Shaping a minibinder against LppJ

The starting design is a helical minibinder of 63 residues that rests against LppJ, a lipoprotein from Mycobacteriaceae, mainly through its third helix. The structures and binding effects described here are computed by a structure prediction model, so treat them as reasonable guesses, not measurements.

Target sequence: MEPTPIVPSPVVPESQRQAQDTINRYLSDTVNAMPTGSTLDGTRYIVGDGTSFCEDNPSGDDPPVRVTDWRDVEPPEGTDFAGLIDQTGALWKSWGWQVLERDGFDKPNRFGYAPDGYVLQISARPDPTQPPSLIASSPCFPESRRDNGVRKIPVISQTP

Starting binder: QEDELQQGDFRSQLRAIRARMRERGLDPRRLGRLSTSQIEQAIADYMDDLDAVVDALVRLADR

Backbone model:
Amino acid sequence: MEPTPIVPSPVVPESQRQAQDTINRYLSDTVNAMPTGSTLDGTRYIVGDGTSFCEDNPSGDDPPVRVTDWRDVEPPEGTDFAGLIDQTGALWKSWGWQVLERDGFDKPNRFGYAPDGYVLQISARPDPTQPPSLIASSPCFPESRRDNGVRKIPVISQTP
Amino acid sequence: QEDELQQGDFRSQLRAIRARMRERGLDPRRLGRLSTSQIEQAIADYMDDLDAVVDALVRLADR
């Protein structure tokens, strides 16, 4: 198993809104390359403030957080999910991202590490008849830069 | 506790998972073996069923 890539100069988000906007762009670019009719459906994950803590046991003032964005990938009927995962990894690699499959997650999977420190991951589900998950994560930023007014797009569709 | 999983706040999600582990006689410190990404993926995979999340995380932690 290849070690997780280190990004020497991640672009630390200046705000939760900036992080969410960047994630929206990467998710849109990803779904635009999927088969016609594909969507990224976040509606069952939108409850809450859209962040997680970078540390397992956060302490002190202003512990670091990151924006996460969880999606069900909804491709057209009949799509080969393993093929979709492979093609998505190839897409991220074509953008110049480091791409690998990770142990400790259901397979197949692909983790794409952007040079700005953002990470996208697409994974098979434990039930292989279910469409893959897609999770996007920002670099860590101080908790004080959170913004409870930032909303996720419920369903990200392809653009014309 | 399932409401806390659906509310999306990671601290609340971890609290619910740890509380359910304790109710079942499982040691929550076992989660220390897992990355945040592994915990998030288990939540994403099983969020309708807190016990299924716990079962998945225990299996991963015991590997």

The binder's third helix lies across the target's strands, touching Ser52, Trp70, Gln121 and Ser133, and reaches the target loops that carry Tyr45, Phe105 and Arg125. Its first helix meets the target's Ser52 and Phe53. Every swap below is in the binder, and each mutant is compared with the working design, the best one so far.

The first mutant is Met47Phe, in the loop after the third helix, where the methionine packs on the target's Tyr45. It is predicted to weaken binding and is set aside. The ring reaches the target's Arg44, Tyr45 and Trp70, so the contacts do not explain the loss: touching more of the target need not help.

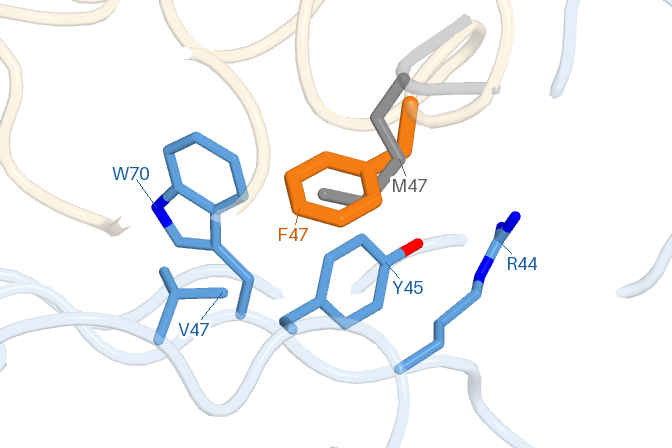
Met47Phe beside the target's Arg44, Tyr45, Val47 and Trp70, with the old side chain gray, the new one orange and target residues blue. The close-ups each come from a single predicted structure, whose polar contacts are dashed; the text goes by what most predictions agree on, which may be fewer bonds.

Next come two loop swaps, Asp9Ile and Tyr46Arg. Asp9 sits near a like charge, the target's Asp49, while Tyr46 rests on the target's Pro126. The pair is predicted to weaken binding greatly, and the model can no longer place the binder reliably. Losing the ring against proline, and adding positive charge near the target's Arg125, may be responsible, but the swaps cannot be judged separately.

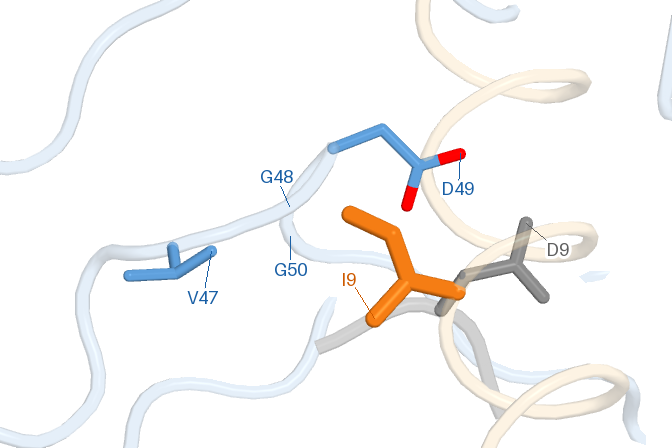
Asp9Ile, overlaid on the earlier pose, with the target's Val47, Gly48, Asp49 and Gly50.

Glu40, in the third helix, hydrogen bonds to the target's Ser52 and lies against its Trp70. Glu40Gln is predicted to weaken binding sharply, leaving the binder's placement uncertain. Glutamine has nearly the same shape, but it is neutral and trades an accepting oxygen for a donating amide group. The site therefore seems to want the carboxylate itself.

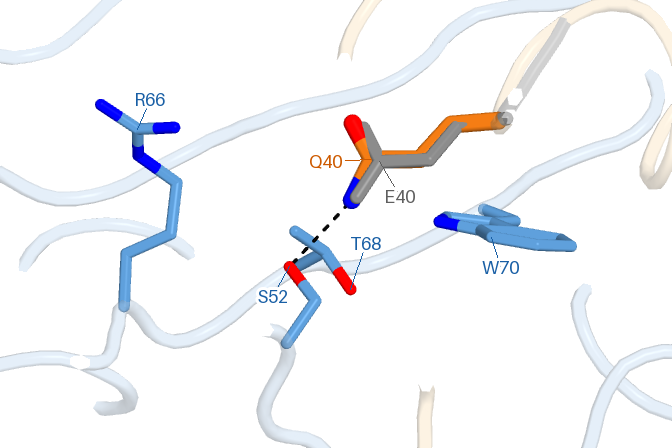
Glu40Gln with the target's Ser52, Arg66, Thr68 and Trp70.

Asp3Asn removes a charge near the binder's N terminus, from a residue with no lasting contact with the target. Predicted binding is essentially unchanged, and the working design stays. The asparagine also keeps clear of the target.

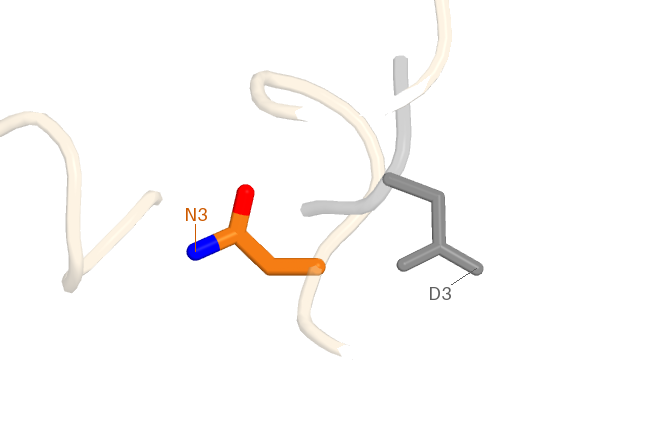
Asp3Asn, with no target residue close enough to draw.

Gln38Phe replaces a third-helix residue that hydrogen bonds to the backbone of the target's Gly104 and packs on its Phe105. A large weakening of binding is predicted, and no trustworthy pose emerges. A ring might look a good partner for the target's Phe105, but it cannot make that hydrogen bond, which is the likely problem.

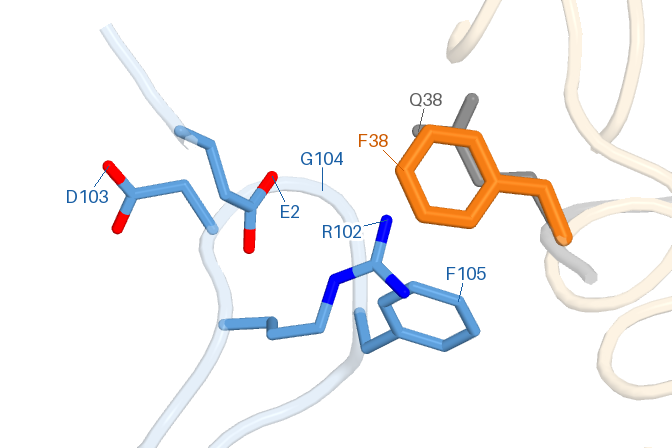
Gln38Phe near the target's Arg102, Asp103, Gly104 and Phe105.

Another mutant combines Gln7Met with Met47Glu. Loop residue Gln7 only grazes the target's Gly48, and Met47 lies on the target's Tyr45. Together they are predicted to weaken binding severely, and the model is unsure where the binder goes. A charge in place of a greasy side chain against an aromatic ring is a plausible cause, though Gln7Met may contribute.

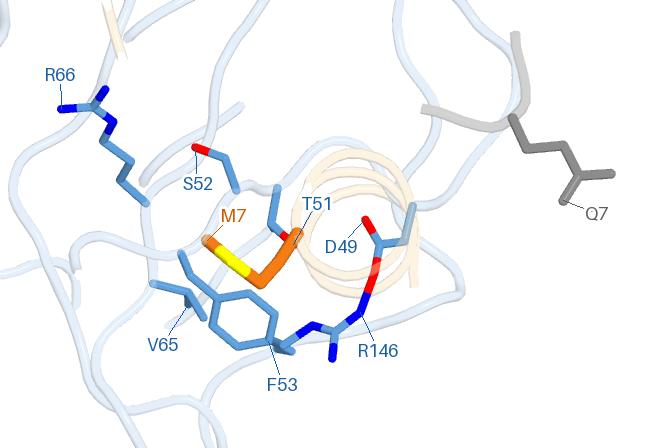
Gln7Met, overlaid on the earlier pose, with target residues including Asp49, Thr51, Ser52 and Phe53.

Arg11Glu reverses a charge in the first helix, where the arginine leans on the target's Phe53. Binding is predicted to stay about the same, so the swap is not kept. Glutamate leans on the same ring, suggesting that this contact uses the side chain's carbon stem more than its charged tip.

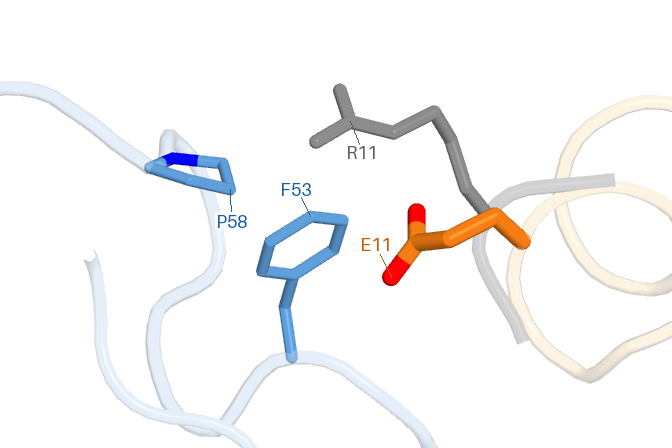
Arg11Glu with the target's Phe53 and Pro58.

Now take Arg15Ala with Ala44Val. Arg15, in the first helix, has no steady partner on the target. Ala44, in the third, touches the target's Trp70 and makes backbone hydrogen bonds to its Tyr45 and Arg125. This mutant is predicted to strengthen binding and becomes the working design. Ala15 stays out of contact, while Val44 nestles against the target's Tyr45, Trp70 and Ile135. The binder's Glu40 also shifts its hydrogen bond from the target's Ser52 to Trp70. Valine probably fills a hydrophobic hollow better than alanine, although neither swap is tested alone.

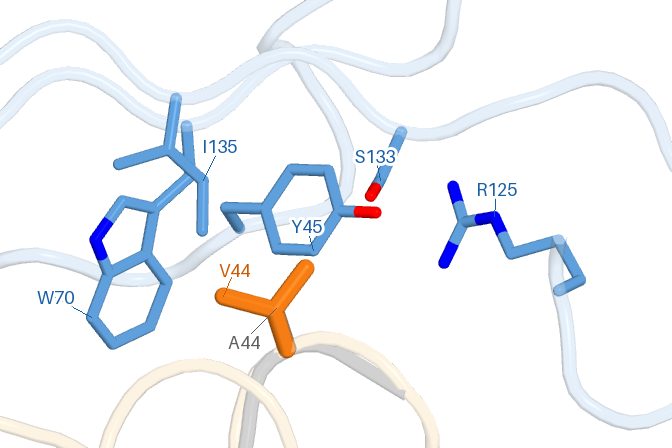
Ala44Val among the target's Tyr45, Trp70, Arg125, Ser133 and Ile135.

Gln13Phe puts a ring on the first helix, where the glutamine just brushes the target's Trp70. It is predicted to leave binding much as it was and is not adopted. Phe13 does pack on the target's Val47 and Trp70, and the binder's Glu40 now touches the target's Ile135, but the added packing brings no clear benefit.

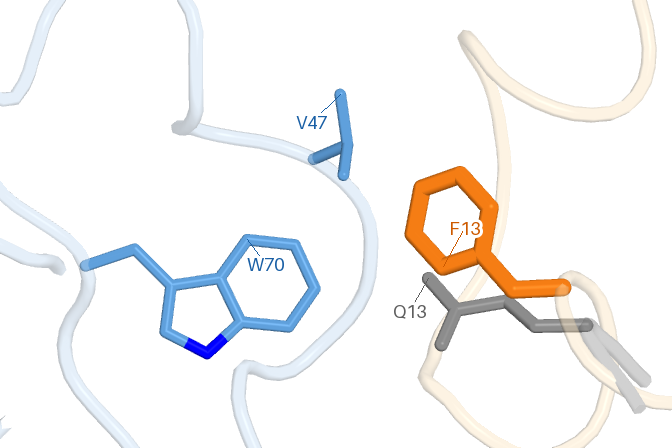
Gln13Phe with the target's Val47 and Trp70.

Gln13Leu, at that same lightly touching position, is paired with Thr36Val, which alters a third-helix residue hydrogen bonded to the target's Asp56. No real change in binding is predicted, and neither swap is kept. Leu13 has no steady contact, and Val36 merely skims the target's Cys54, Asp56 and Arg66. The threonine hydroxyl appears dispensable here.

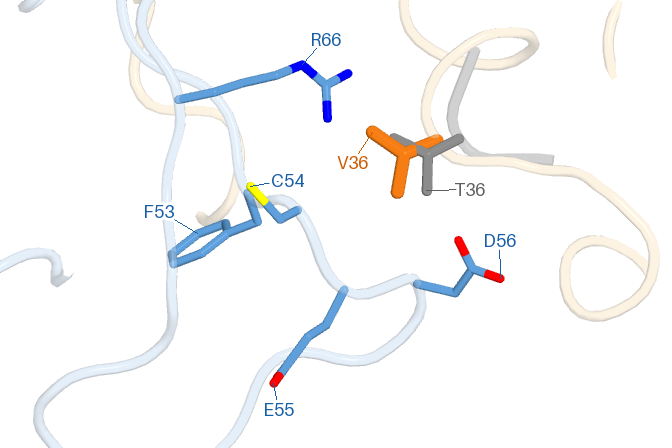
Thr36Val near the target's Phe53, Cys54, Glu55, Asp56 and Arg66.

Asp45Tyr changes the end of the third helix. The aspartate forms a salt bridge with the target's Arg125 and touches Pro126, but also sits near the target's negatively charged Asp106. The swap is predicted to weaken binding drastically, with no dependable placement of the binder. The salt bridge probably matters more than the repulsion, though tyrosine may also be too bulky.

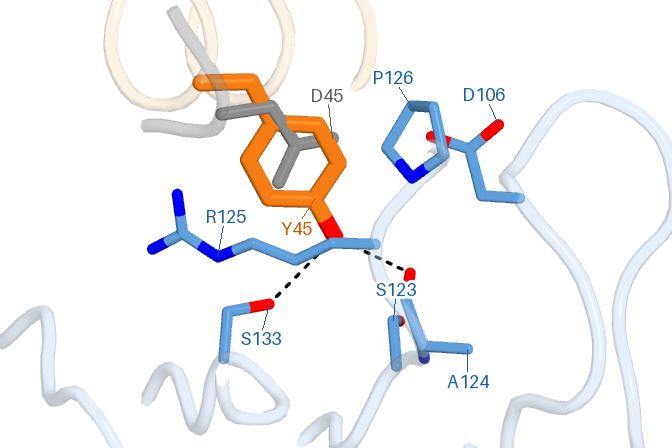
Asp45Tyr with target residues including Asp106, Arg125 and Pro126.

Asp3Asn returns, now alongside the working design's Ala15 and Val44, and the aspartate is still away from the target. This time it is predicted to strengthen binding, and it is carried forward. Asn3 makes no steady contact, but elsewhere the binder's Phe10 and Leu14 settle on the target's Phe53, and the backbone of its Gly32 hydrogen bonds to the target's Asn57. The binder's Thr36 loses its bond to the target's Asp56. The effect seems indirect, and the contacts do not show why it arises only in this background.

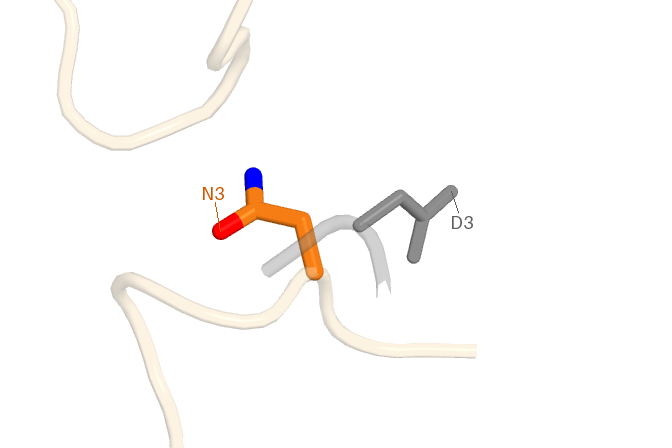
Asp3Asn, with the old binder overlaid on the new pose and no target residue near enough to draw.

Consider Gly8Thr with Asp45Ala. Loop residue Gly8 lightly touches the target's Val47 and Gly48, and Asp45 holds the salt bridge to the target's Arg125. The mutant is predicted to weaken binding greatly, and its pose is unresolved. Threonine could strain the loop, but with both a large and a small replacement for Asp45 faring badly, the missing salt bridge is the simplest shared explanation.

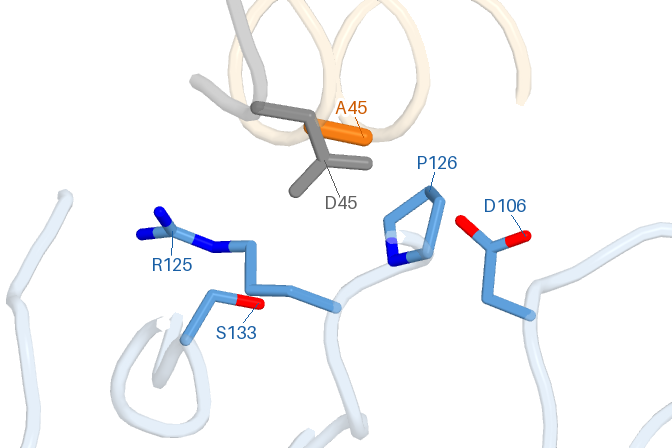
Asp45Ala with the target's Asp106, Arg125, Pro126 and Ser133.

Arg11Val and Leu14Phe both alter first-helix residues that pack on the target's Phe53. In the working design, Arg11 also pairs with the target's Glu143 and lies near its like-charged Arg146. These swaps are predicted to weaken binding and are dropped. Val11 keeps the ring contact without the salt bridge, while Phe14 loses steady contact. The binder's Phe10 also leaves the ring, and its Gly32 and Thr36 lose hydrogen bonds to the target's Asn57 and Glu55. Since position 11 tolerated glutamate earlier, a poor fit of Phe14 is a reasonable but unproven suspect.

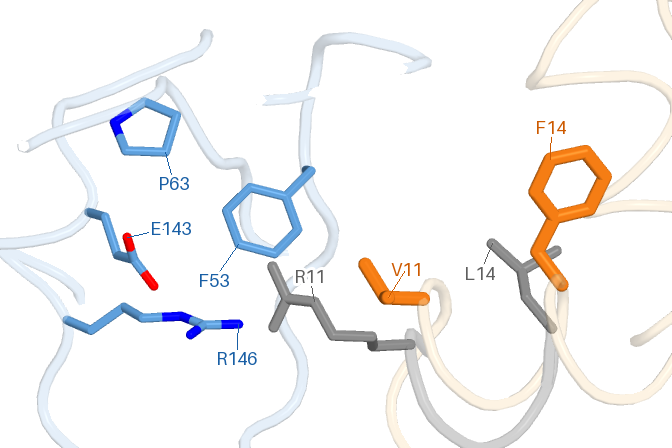
Arg11Val and Leu14Phe with the target's Phe53, Pro63, Glu143 and Arg146.

Met47Phe is tried again, on a working design with Asn3, Ala15 and Val44, where the methionine still rests on the target's Tyr45. Here the swap is predicted to strengthen binding, and it joins the working design. The ring packs on the target's Arg44, Tyr45 and Trp70 as before, and now on the target's Val47 too. The binder's nearby Val44 may help seat it, but any of the intervening changes could account for the reversal.

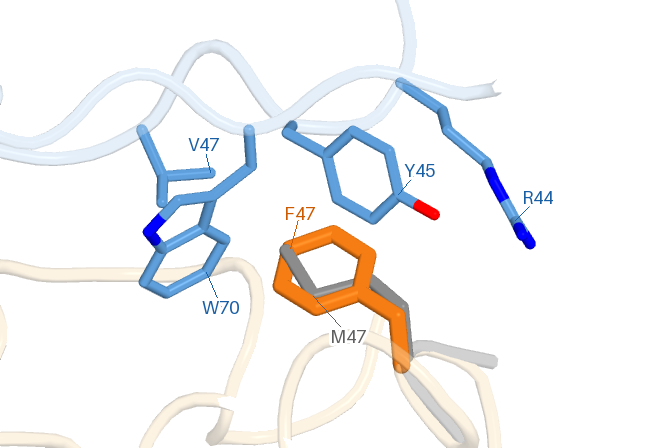
Met47Phe with the target's Arg44, Tyr45, Val47 and Trp70.

Gln38Met and Leu60Tyr act on the same target loop. Gln38 bonds to the backbone of the target's Gly104 and touches its Phe105, while Leu60, in the fourth helix, packs on that glycine. The combination is predicted to weaken binding by a wide margin. Met38 keeps the packing but not the hydrogen bond, and Tyr60 has no steady contact. The binder's Ser37 comes off the target's Phe105, its Val44 loses a backbone bond to the target's Tyr45, and the salt bridge to the target's Arg125 breaks. As with Gln38Phe, the missing amide may unseat the helix, though Leu60Tyr could share the blame.

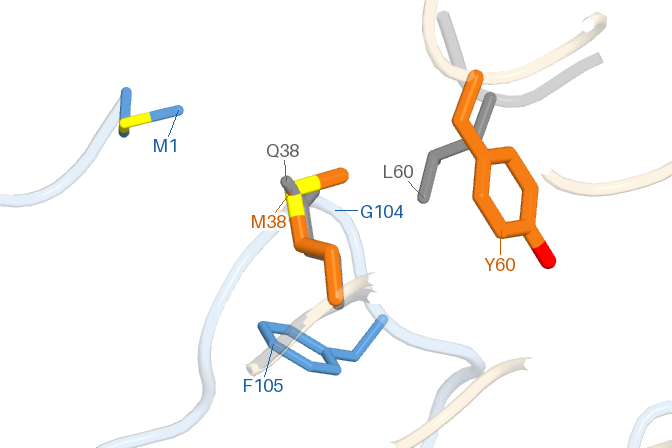
Gln38Met and Leu60Tyr with the target's Met1, Gly104 and Phe105.

Glu40Trp replaces a glutamate that by now hydrogen bonds to the target's Ser52, Thr68 and Trp70, and packs on the latter two. It is predicted to weaken binding heavily, and the model finds no convincing pose. Tryptophan is bulky, but even glutamine fared badly here, which again points to the carboxylate.

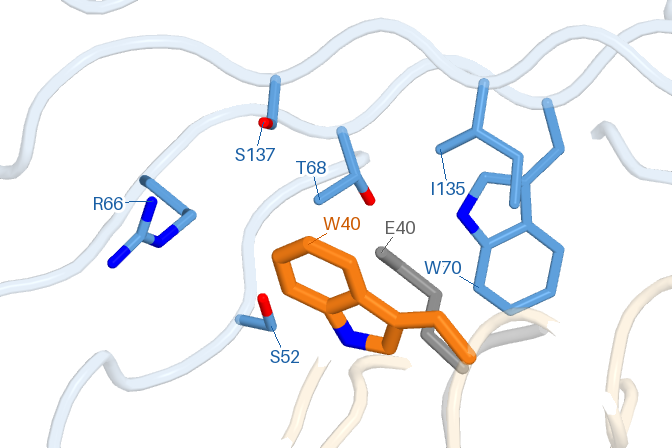
Glu40Trp with target residues including Ser52, Arg66, Thr68 and Trp70.

The best design overall carries Asp3Asn, Arg15Ala, Ala44Val and Met47Phe. It is predicted to bind far more strongly than the start, with a confidently modelled interface.

Final binder: QENELQQGDFRSQLAAIRARMRERGLDPRRLGRLSTSQIEQAIVDYFDDLDAVVDALVRLADR

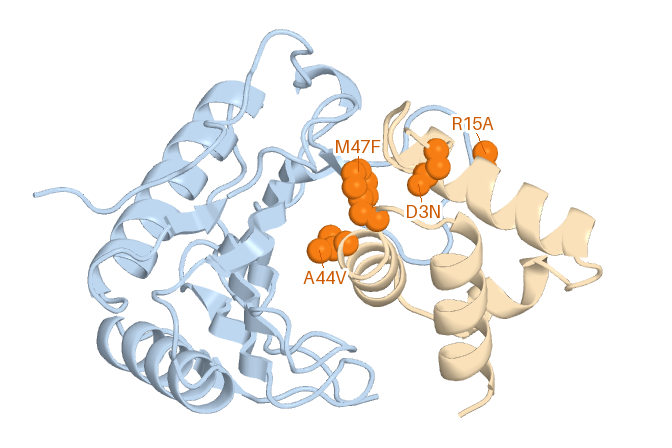
The whole final complex, with the target pale blue, the binder pale orange and side chains that differ from the start as orange spheres.

For this target, the predictions favor a helix held by specific polar side chains: the binder's Glu40 against the target's Ser52, Thr68 and Trp70, its Gln38 against the target's Gly104 backbone, and its Asp45 against the target's Arg125. The binder's Gln41 bonds to the target's Gln121 and Ser133, but is never varied. Beside these anchors, the predictions favor hydrophobic packing on the target's Tyr45 and Trp70, from a compact valine at binder position 44 and, in the improved background, phenylalanine at 47. The binder's Phe10 and Leu14 cover the target's Phe53, while binder positions 11, 13 and 36 seem more tolerant.

The predictions argue against neutralizing the acidic anchors or trading Gln38 for a hydrophobic residue. Less certainly, because those swaps come in pairs, they discourage charge at binder positions 46 and 47 and larger rings at 14 and 60. They also favor retesting a swap once the design has changed, since its effect can depend on the rest of the binder.